The target is an XRE family transcriptional regulator from Paenibacillus.

Target sequence: MTRIQFRLVEARKKNGLTPNQVSEATGIDMRTLSGLEKGVLRPDPEKLSKLAKLYEVSVDWLRGHINNPKTTLSEDEKAAANAITSYDLAAFLEQPFEHNGKPLNREAKKKLYVMAQLLLDQDD

Starting antibody Fv, numbered sequentially along each chain: VH: EVQLVESGGGLVQPGGSLRLSCAASGFTVSDYAIHWVRQAPGKGLEWVAAIHLKYRLIYYADSVKGRFTISADTSKNTAYLQMNSLRAEDTAVYYCSRFDGKGALDVWGQGTLVTVSS VL: DIQMTQSPSSLSASVGDRVTITCRASQDIDDELAWYQQKPGKAPKLLIYSATSLQSGVPSRFSGSRSGTDFTLTISSLQPEDFATYYCQQDYTDPLTFGQGTKVEIK

Predicted starting complex, target first:
């Protein structure tokens, strides 16, 4: 999963904007924007929405949940992705996963969760 | 092919005016920031002004603020630099350039010479 | 305004030499720095963007690096066509500002 700070930099540069121009367009100060692009600050939903709107991409793409900048995740997809990225096994287990038309049991979901965590950590 | 071509340079007396043109081909001028950069004879590069039509962003160097006006005409795919109240220190080759999606001035025109002299 | 201090102002070198040019920003600019080459009577040409990324079509003997607010352009083995003036430029905030330039001359 691509980290949000890298997608923020990518989207800004694809739009031909300097950090100062983004700051003026969004009201996000330069130090905060730098911290978001370096990954040393957590983006709140308001700032992320402003940046997504400015860059003409979805919030879900900025968060690294999808690979298409224009695609928006369903609520179930968001919940599953958030559970994985926040290390929240309990939230993940509540998701209605199926395989071949049969619901995954609790132990199968645990295995899926562990596999997802290992795959996310592999490129770090 | 992406290209920029400047025109409109010439000899002008102090206090006079000139309008420079920056004709773009191979891309749409409203989709990128267009910058003017000047170079006095034998000197370094000095940034002058920028316009990004899509975001309605316009910026000027302090040395030209109030005297120069940057604009663009999407129907002609051309950016302009209107220079008023010209001074001897404005004598330079004026380049236009595109600020691309990589975050740098990637395409430059050939430059047009402006000479401000009595 | 962000001042870009470039050094040296000039240098003499022979074909095959390793050349380094430095540029210091007056404040943190992240990696928002570009390097340009300019030959007499010609427009500048982009070499390096985002401090370390090589522009398409630029020979691999050119490289950029960053340490804090210090940026370096390196030419690993100078070629005859590399005798030119080099400029750094920050694009972190407006006004965009250039270094004073480094002229690389034939020894």
């Amino acid at each position: 999963m691509t980290r949000i700070q890298f997608r923020l930099v990518e989207a800004r540069k694809k739009n031909g904007l300097t950090p100062n121009q983004v700051s003026e367009a969004t009201g996000i100060d330069m130090r905060t924007l730098s911290g978001l692009e370096k990954g040393v600050l957590r983006p709140d939903p308001e700032k992320l929405s402003k940046l997504a709107k400015l860059y003409e991409v979805s919030v879900d793409w900025l968060r690294g949940h999808i690979n298409n900048p224009k695609t928006t995740l369903s609520e179930d997809e968001k919940a599953a992705a958030n559970a994985i990225t926040s290390y929240d096994l309990a939230a993940f287990l509540e998701q209605p996963f199926e395989h071949n038309g049969k619901p995954l049991n609790r132990e199968a979901k645990k295995k899926l969760y562990v596999m997802a965590q290992l795959l996310l950590d592999q490129d770090d | 092919e992406v290209q920029l071509v400047e025109s409109g340079g010439g000899l002008v007396q102090p206090g006079g005016s000139l309008r420079l043109s920056c004709a773009a081909s191979g891309f749409t001028v409203s989709d990128y920031a267009i910058h003017w950069v000047r170079q006095a004879p034998g000197k370094g590069l000095e940034w002058v002004a920028a316009i990004h039509l899509k975001y309605r962003l316009i910026y000027y160097a302090d040395s030209v603020k109030g005297r120069f006006t940057i604009s663009a005409d999407t129907s002609k795919n051309t950016a302009y630099l209107q220079m008023n109240s010209l001074r001897a220190e404005d004598t330079a080759v004026y380049y236009c350039s595109r600020f691309d999606g990589k975050g740098a001035l990637d395409v430059w025109g050939q430059g047009t010479l402006v000479t401000v002299s009595s | 305004d962000i001042q870009m201090t470039q050094s040296p102002s000039s240098l003499s070198a022979s074909v095959g030499d390793r050349v380094t040019i430095t540029c210091r920003a007056s404040q943190d600019i992240d990696d928002e720095l570009a390097w340009y080459q300019q030959k007499p009577g010609k427009a500048p040409k982009l070499l390096i963007y985002s401090a370390t990324s090589l522009q398409s079509g630029v020979p691999s003997r050119f490289s950029g690096s960053r340490s804090g607010t210090d940026f370096t352009l390196t030419i690993s083995s100078l070629q005859p066509e590399d005798f030119a003036t080099y400029y750094c430029q920050q694009d972190y905030t407006d006004p965009l500002t250039f270094g004073q330039g480094t002229k690389v001359e034939i020894k």

Every structure and binding outcome below was predicted by computation, and none was measured.

## Trial 1: VL D30H

The swap VL D30H was predicted to weaken binding. In the parent, the best design so far, this CDR-L1 aspartate hydrogen-bonded to target S34 and lay against target K38, forming a salt bridge with it. The variant could not be placed reliably on the target, so its contacts were unknown. Histidine is bulkier and mostly neutral, which made loss of the charge pairing a likely cause.

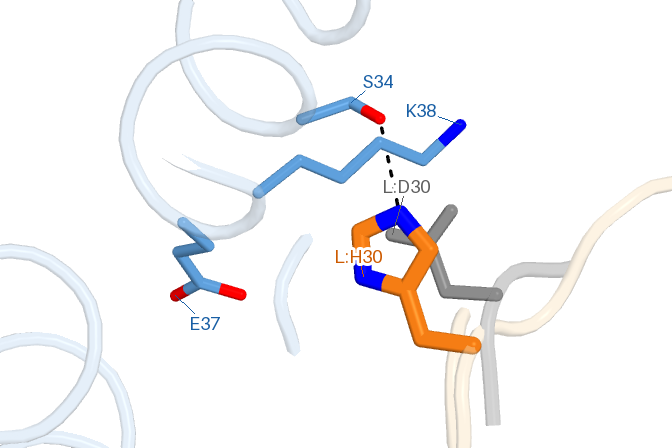
VL D30H near target S34, E37 and K38, with the old side chain in gray, the new one in orange and target residues in blue. Throughout, dashed lines are the polar contacts of just the one model drawn; the text follows the consensus of the predictions, so the two can differ.

## Trial 2: VH F99L

Computed binding went down with VH F99L. The phenylalanine in CDR-H3 had rested on G16 and T18 in a target loop, whereas the leucine variant gave no dependable model of the complex. Glycine leaves the backbone exposed, and a flat ring may have covered that surface better than a smaller, branched side chain could.

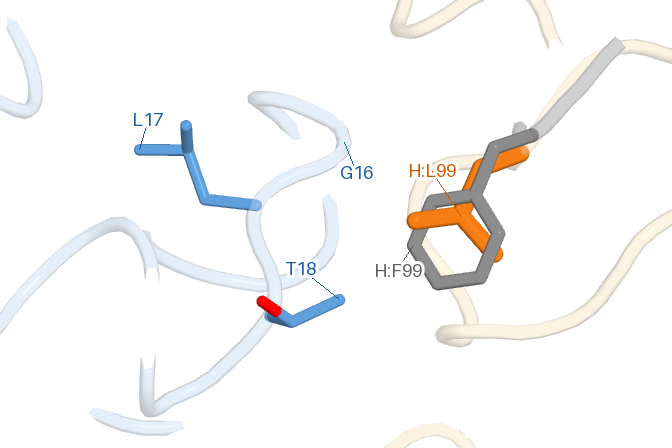
VH F99L beside target G16, L17 and T18.

## Trial 3: VH L57D + VL S50T

The calculation disfavored VH L57D + VL S50T. In the parent, VH L57 leaned on target Q21 and VL S50 hydrogen-bonded to target K13. Aspartate put a charge where a nonpolar side chain had been, while threonine kept the hydroxyl but added a methyl group beside it. Either could have disturbed the fit, but the variant's binding geometry was too uncertain to interpret. The starting design remained the parent.

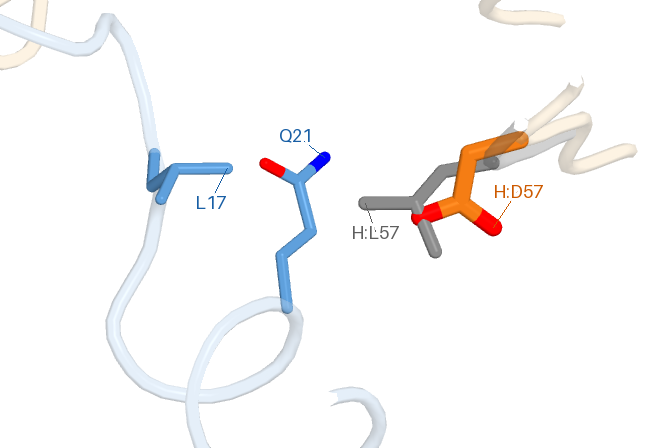
VH L57D, with the variant overlaid on the parent's pose, near target L17 and Q21.

## Trial 4: VL D94E

VL D94E was predicted to strengthen binding greatly. The aspartate in CDR-L3 had hydrogen-bonded only to target N20. Glutamate kept that bond, added hydrogen bonds to target T18 and Q21, and lay along Q21. Nearby, VL L96 came into contact with target T18.

Since the charge was unchanged, the gain probably came from reach: an extra methylene could bring the carboxylate to polar groups where the target loop meets a helix. This variant became the parent.

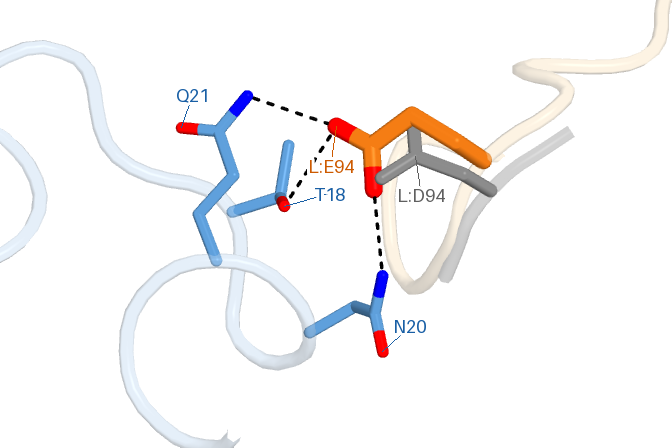
VL D94E among target T18, N20 and Q21.

## Trial 5: VL Y92M

With VL Y92M, computed binding was essentially unchanged. Like tyrosine, methionine sat against target P19 and M30, and the main-chain hydrogen bond with target N20 persisted. This nonpolar patch apparently accepted a flexible hydrophobic chain about as well as the tyrosine ring. The swap was not carried forward.

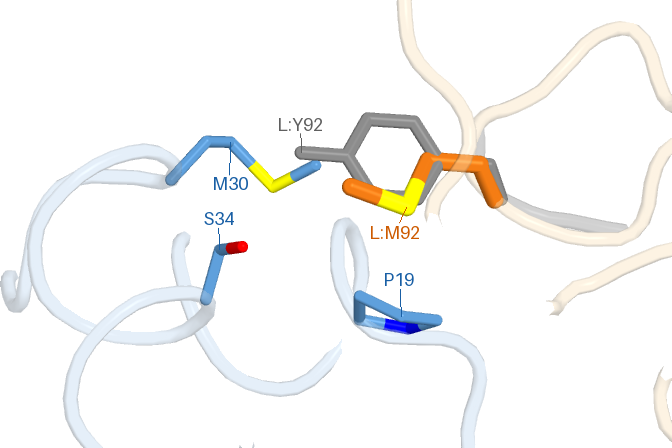
VL Y92M next to target P19, M30 and S34.

## Trial 6: VH Y55R + VL S50G

Together, VH Y55R + VL S50G lowered computed binding. VH Y55 had nestled against target N15, L17 and L54, with hydrogen bonds to N15 and the L54 backbone. Arginine preserved those bonds and gained contact and a salt bridge with target E56, but gave up the ring's packing. VH K54 also lost its hydrogen bond to target N15, and glycine at VL 50 removed the one to target K13.

The new salt bridge seemingly could not repay these losses, though the cost could not be divided between the swaps.

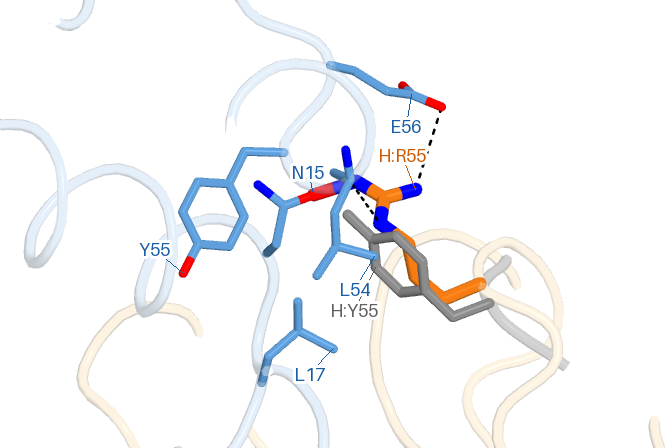
VH Y55R with target N15, L17, L54, Y55 and E56.

## Trial 7: VH Y55I + VL D30G

Computed binding fell sharply with VH Y55I + VL D30G. Isoleucine still touched target L17 and L54, but with no polar side-chain group it lost the hydrogen bonds to target N15 and the L54 backbone, along with the packing against N15. Glycine at VL 30 made no lasting contact where aspartate had engaged target S34 and K38. Polar anchors thus disappeared from both chains, and either loss or both may have driven the decline.

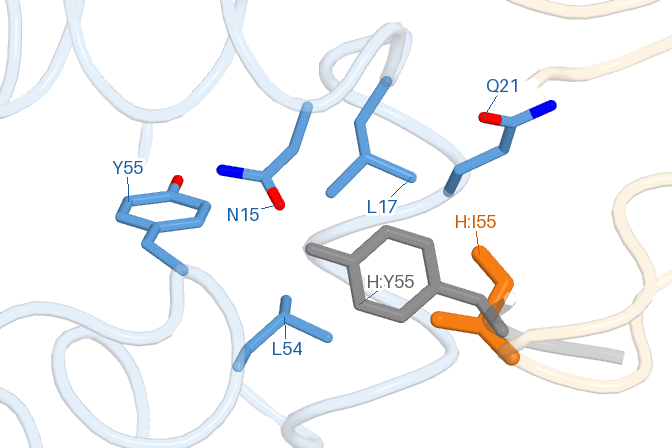
VH Y55I with target N15, L17, Q21, L54 and Y55.

## Trial 8: VH Y59R

VH Y59R was disfavored by the calculation. The tyrosine had stretched across Q21 and E24 on a target helix and hydrogen-bonded to E24. Arginine replaced all this with a salt bridge to E24, while VH F99 and VL L96 both lost contact with target T18. Charged groups are costly to pull away from water, so the ion pair was plausibly worth less than a ring that both packed and bonded.

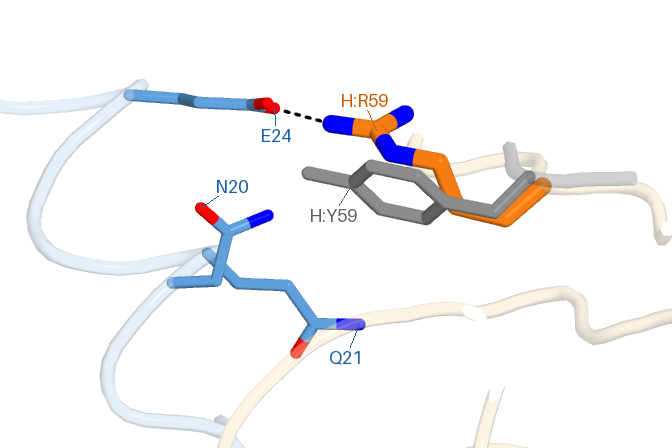
VH Y59R facing target N20, Q21 and E24.

## Trial 9: VL T93D

The prediction for VL T93D was weaker binding. Aspartate kept threonine's hydrogen bond and packing with target N20 and also touched target M30, so the direct contacts did not explain the result. Placing a charge against nonpolar methionine may have been costly. So may a change elsewhere, which left VL D30 close to the similarly charged target E37. The parent still carried only VL D94E.

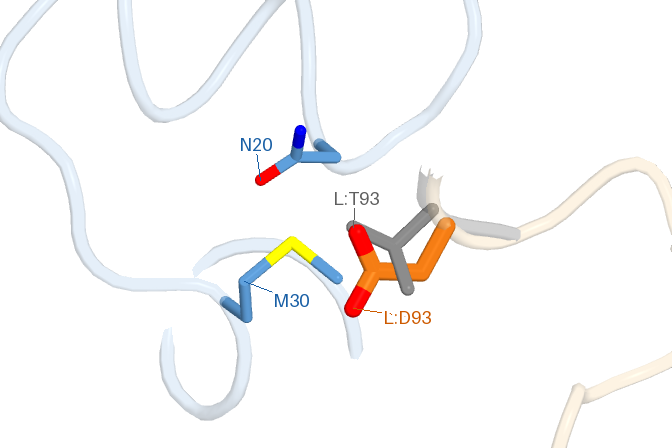
VL T93D beside target N20 and M30.

## Trial 10: VH G101N + VL Y92W

Computed binding went up with VH G101N + VL Y92W. In the parent, VH G101 only grazed target K13 and K14, whereas asparagine settled against K14. Tryptophan at VL 92 retained the contacts with target P19 and M30 and the main-chain bond with N20, and its larger ring extended to target R31 and S34.

Elsewhere, VL D28 gained a salt bridge with target R31 and VL E32 no longer sat near the like charge of target E37, although VL L96 lost touch with target T18. Broader surface coverage probably helped, but neither swap was tested alone. Both passed into the new parent.

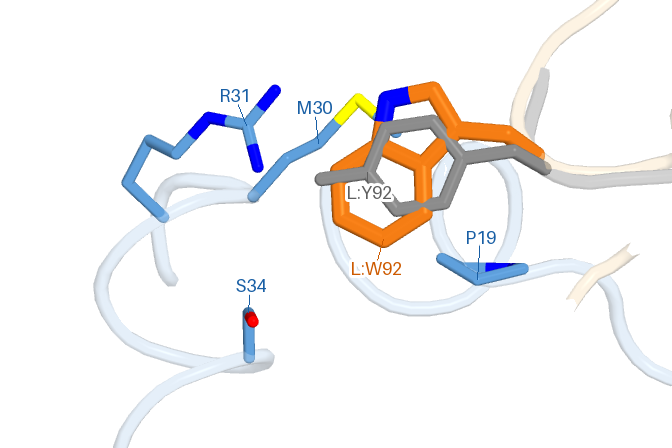
VL Y92W with target P19, M30, R31 and S34.

## Trial 11: VL D30W + VL D91R

VL D30W + VL D91R was predicted to weaken binding severely. Tryptophan at VL 30 kept a hydrogen bond to target S34 and rested on S34 and K38, but could not form the salt bridge. VL D91 had only brushed target T18 and P19, and its replacement put a positive charge near target K13. Contacts from VL D28 and W92 to target R31 vanished, as did the packing of VL E94 against target Q21, though VL L96 regained target T18.

Removing acids and adding a base opposite a lysine-rich surface likely spoiled the charge match.

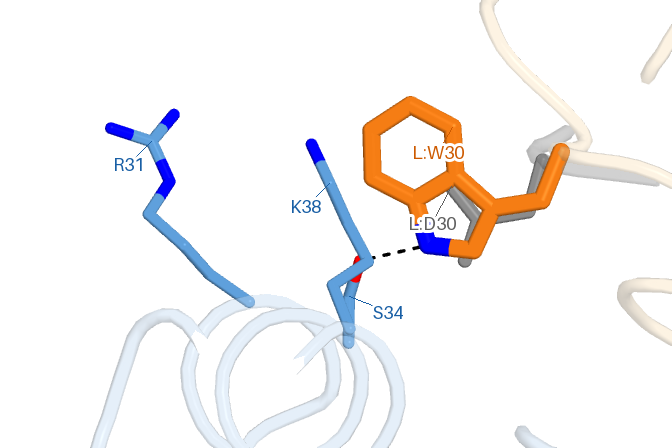
VL D30W near target R31, S34 and K38.

## Trial 12: VH L57H

The calculation strongly disfavored VH L57H. Leucine and histidine both lay against target Q21, so the contacts left this large drop unexplained. The rigid, polar imidazole may have fitted less well or shed water without finding a bonding partner. Leucine was retained.

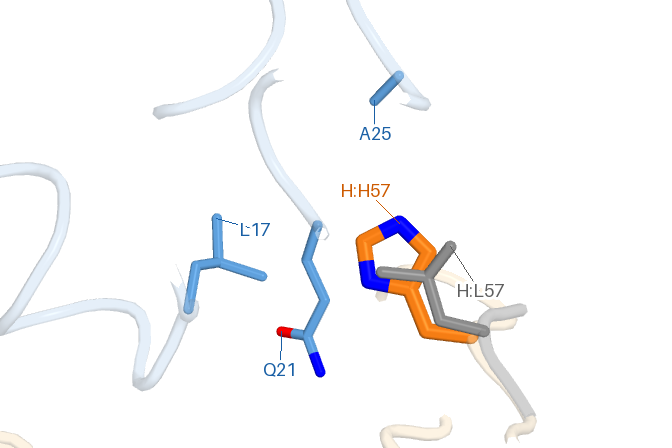
VH L57H alongside target L17, Q21 and A25.

## Trial 13: VH H52Y

Swapping in VH H52Y raised computed binding. Histidine had hydrogen-bonded to the backbone of target N15, and tyrosine kept that bond while laying its ring against target N15 and L17. VL T93 gained contact with target M30, while packing was lost between VH Y55 and target N15 and between VL E94 and target Q21. Adding surface without sacrificing the polar anchor appeared to outweigh those losses, and the variant became the parent.

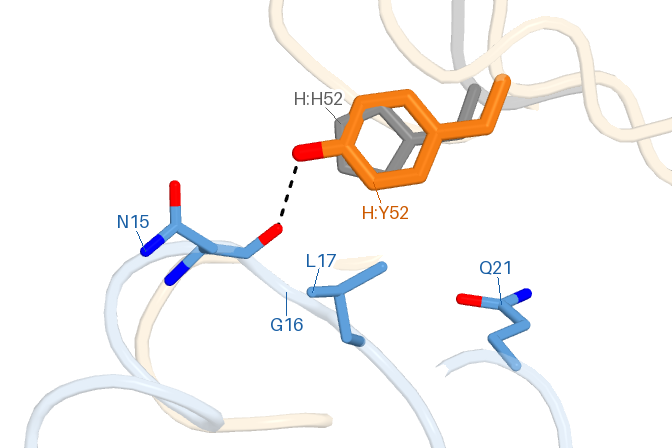
VH H52Y next to target N15, G16, L17 and Q21.

## Trial 14: VL E94D

Computed binding dropped steeply with VL E94D, a return to the starting residue. Glutamate had hydrogen-bonded to target T18, N20 and Q21, but the shorter aspartate reached only N20. This mirrored trial 4 and suggested that side-chain length still mattered after the other swaps had accumulated. Glutamate stayed.

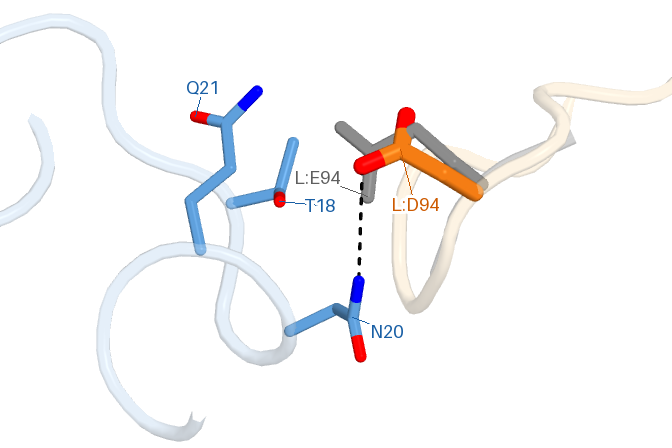
VL E94D among target T18, N20 and Q21.

## The resulting design

The best design was the parent established in trial 13, carrying VH H52Y + VH G101N + VL Y92W + VL D94E. It was predicted to bind far more strongly than the starting Fv, and its interface was modelled with confidence.

Final sequence: VH: EVQLVESGGGLVQPGGSLRLSCAASGFTVSDYAIHWVRQAPGKGLEWVAAIYLKYRLIYYADSVKGRFTISADTSKNTAYLQMNSLRAEDTAVYYCSRFDNKGALDVWGQGTLVTVSS VL: DIQMTQSPSSLSASVGDRVTITCRASQDIDDELAWYQQKPGKAPKLLIYSATSLQSGVPSRFSGSRSGTDFTLTISSLQPEDFATYYCQQDWTEPLTFGQGTKVEIK

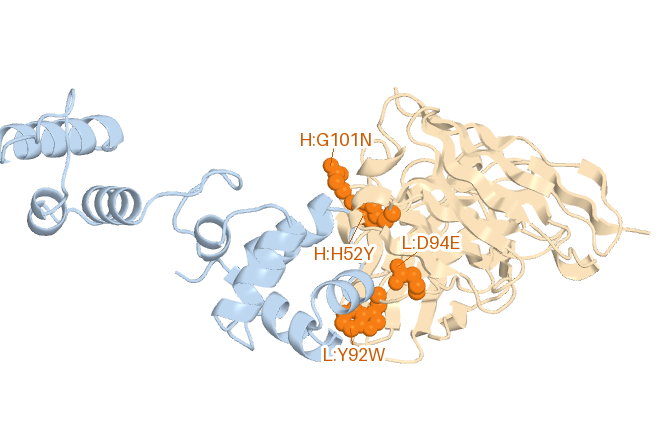
The whole final complex, with the target in pale blue, the binder in pale orange and side chains that differ from the start as orange spheres.

## What this target wants from a binder

The clearest preference in the predictions was for glutamate at VL 94, long enough to reach target T18, N20 and Q21. Beside it, threonine was favored over aspartate at VL 93, and VL 92 suited a hydrophobic side chain over target P19 and M30. Methionine matched tyrosine there, while tryptophan was favored jointly with asparagine at VH 101, which met target K14.

On VH, the predictions favored aromatic rings: tyrosines at 52 and 55 to pack and hydrogen-bond around target N15, L17 and L54, tyrosine at 59 across target Q21 and E24, and phenylalanine at 99 over target G16 and T18. The evidence for VH 55 came only from paired swaps. Leucine was the preferred residue at VH 57, against target Q21.

The target's basic residues were matched by acids on VL. In the final model, VL D30 paired with target K38, VL D31 with target K13, and VL E32 with target R12 and K13, while VL S50 hydrogen-bonded to K13. In the opposite polarity, VH K54 paired with target E56. Of these charged binder positions, only VL 30 was varied.

The calculations argued against shortening VL E94, removing the acid at VL 30, bringing positive charge near target K13, making VH 57 polar, and trading a well-packed tyrosine for an arginine salt bridge.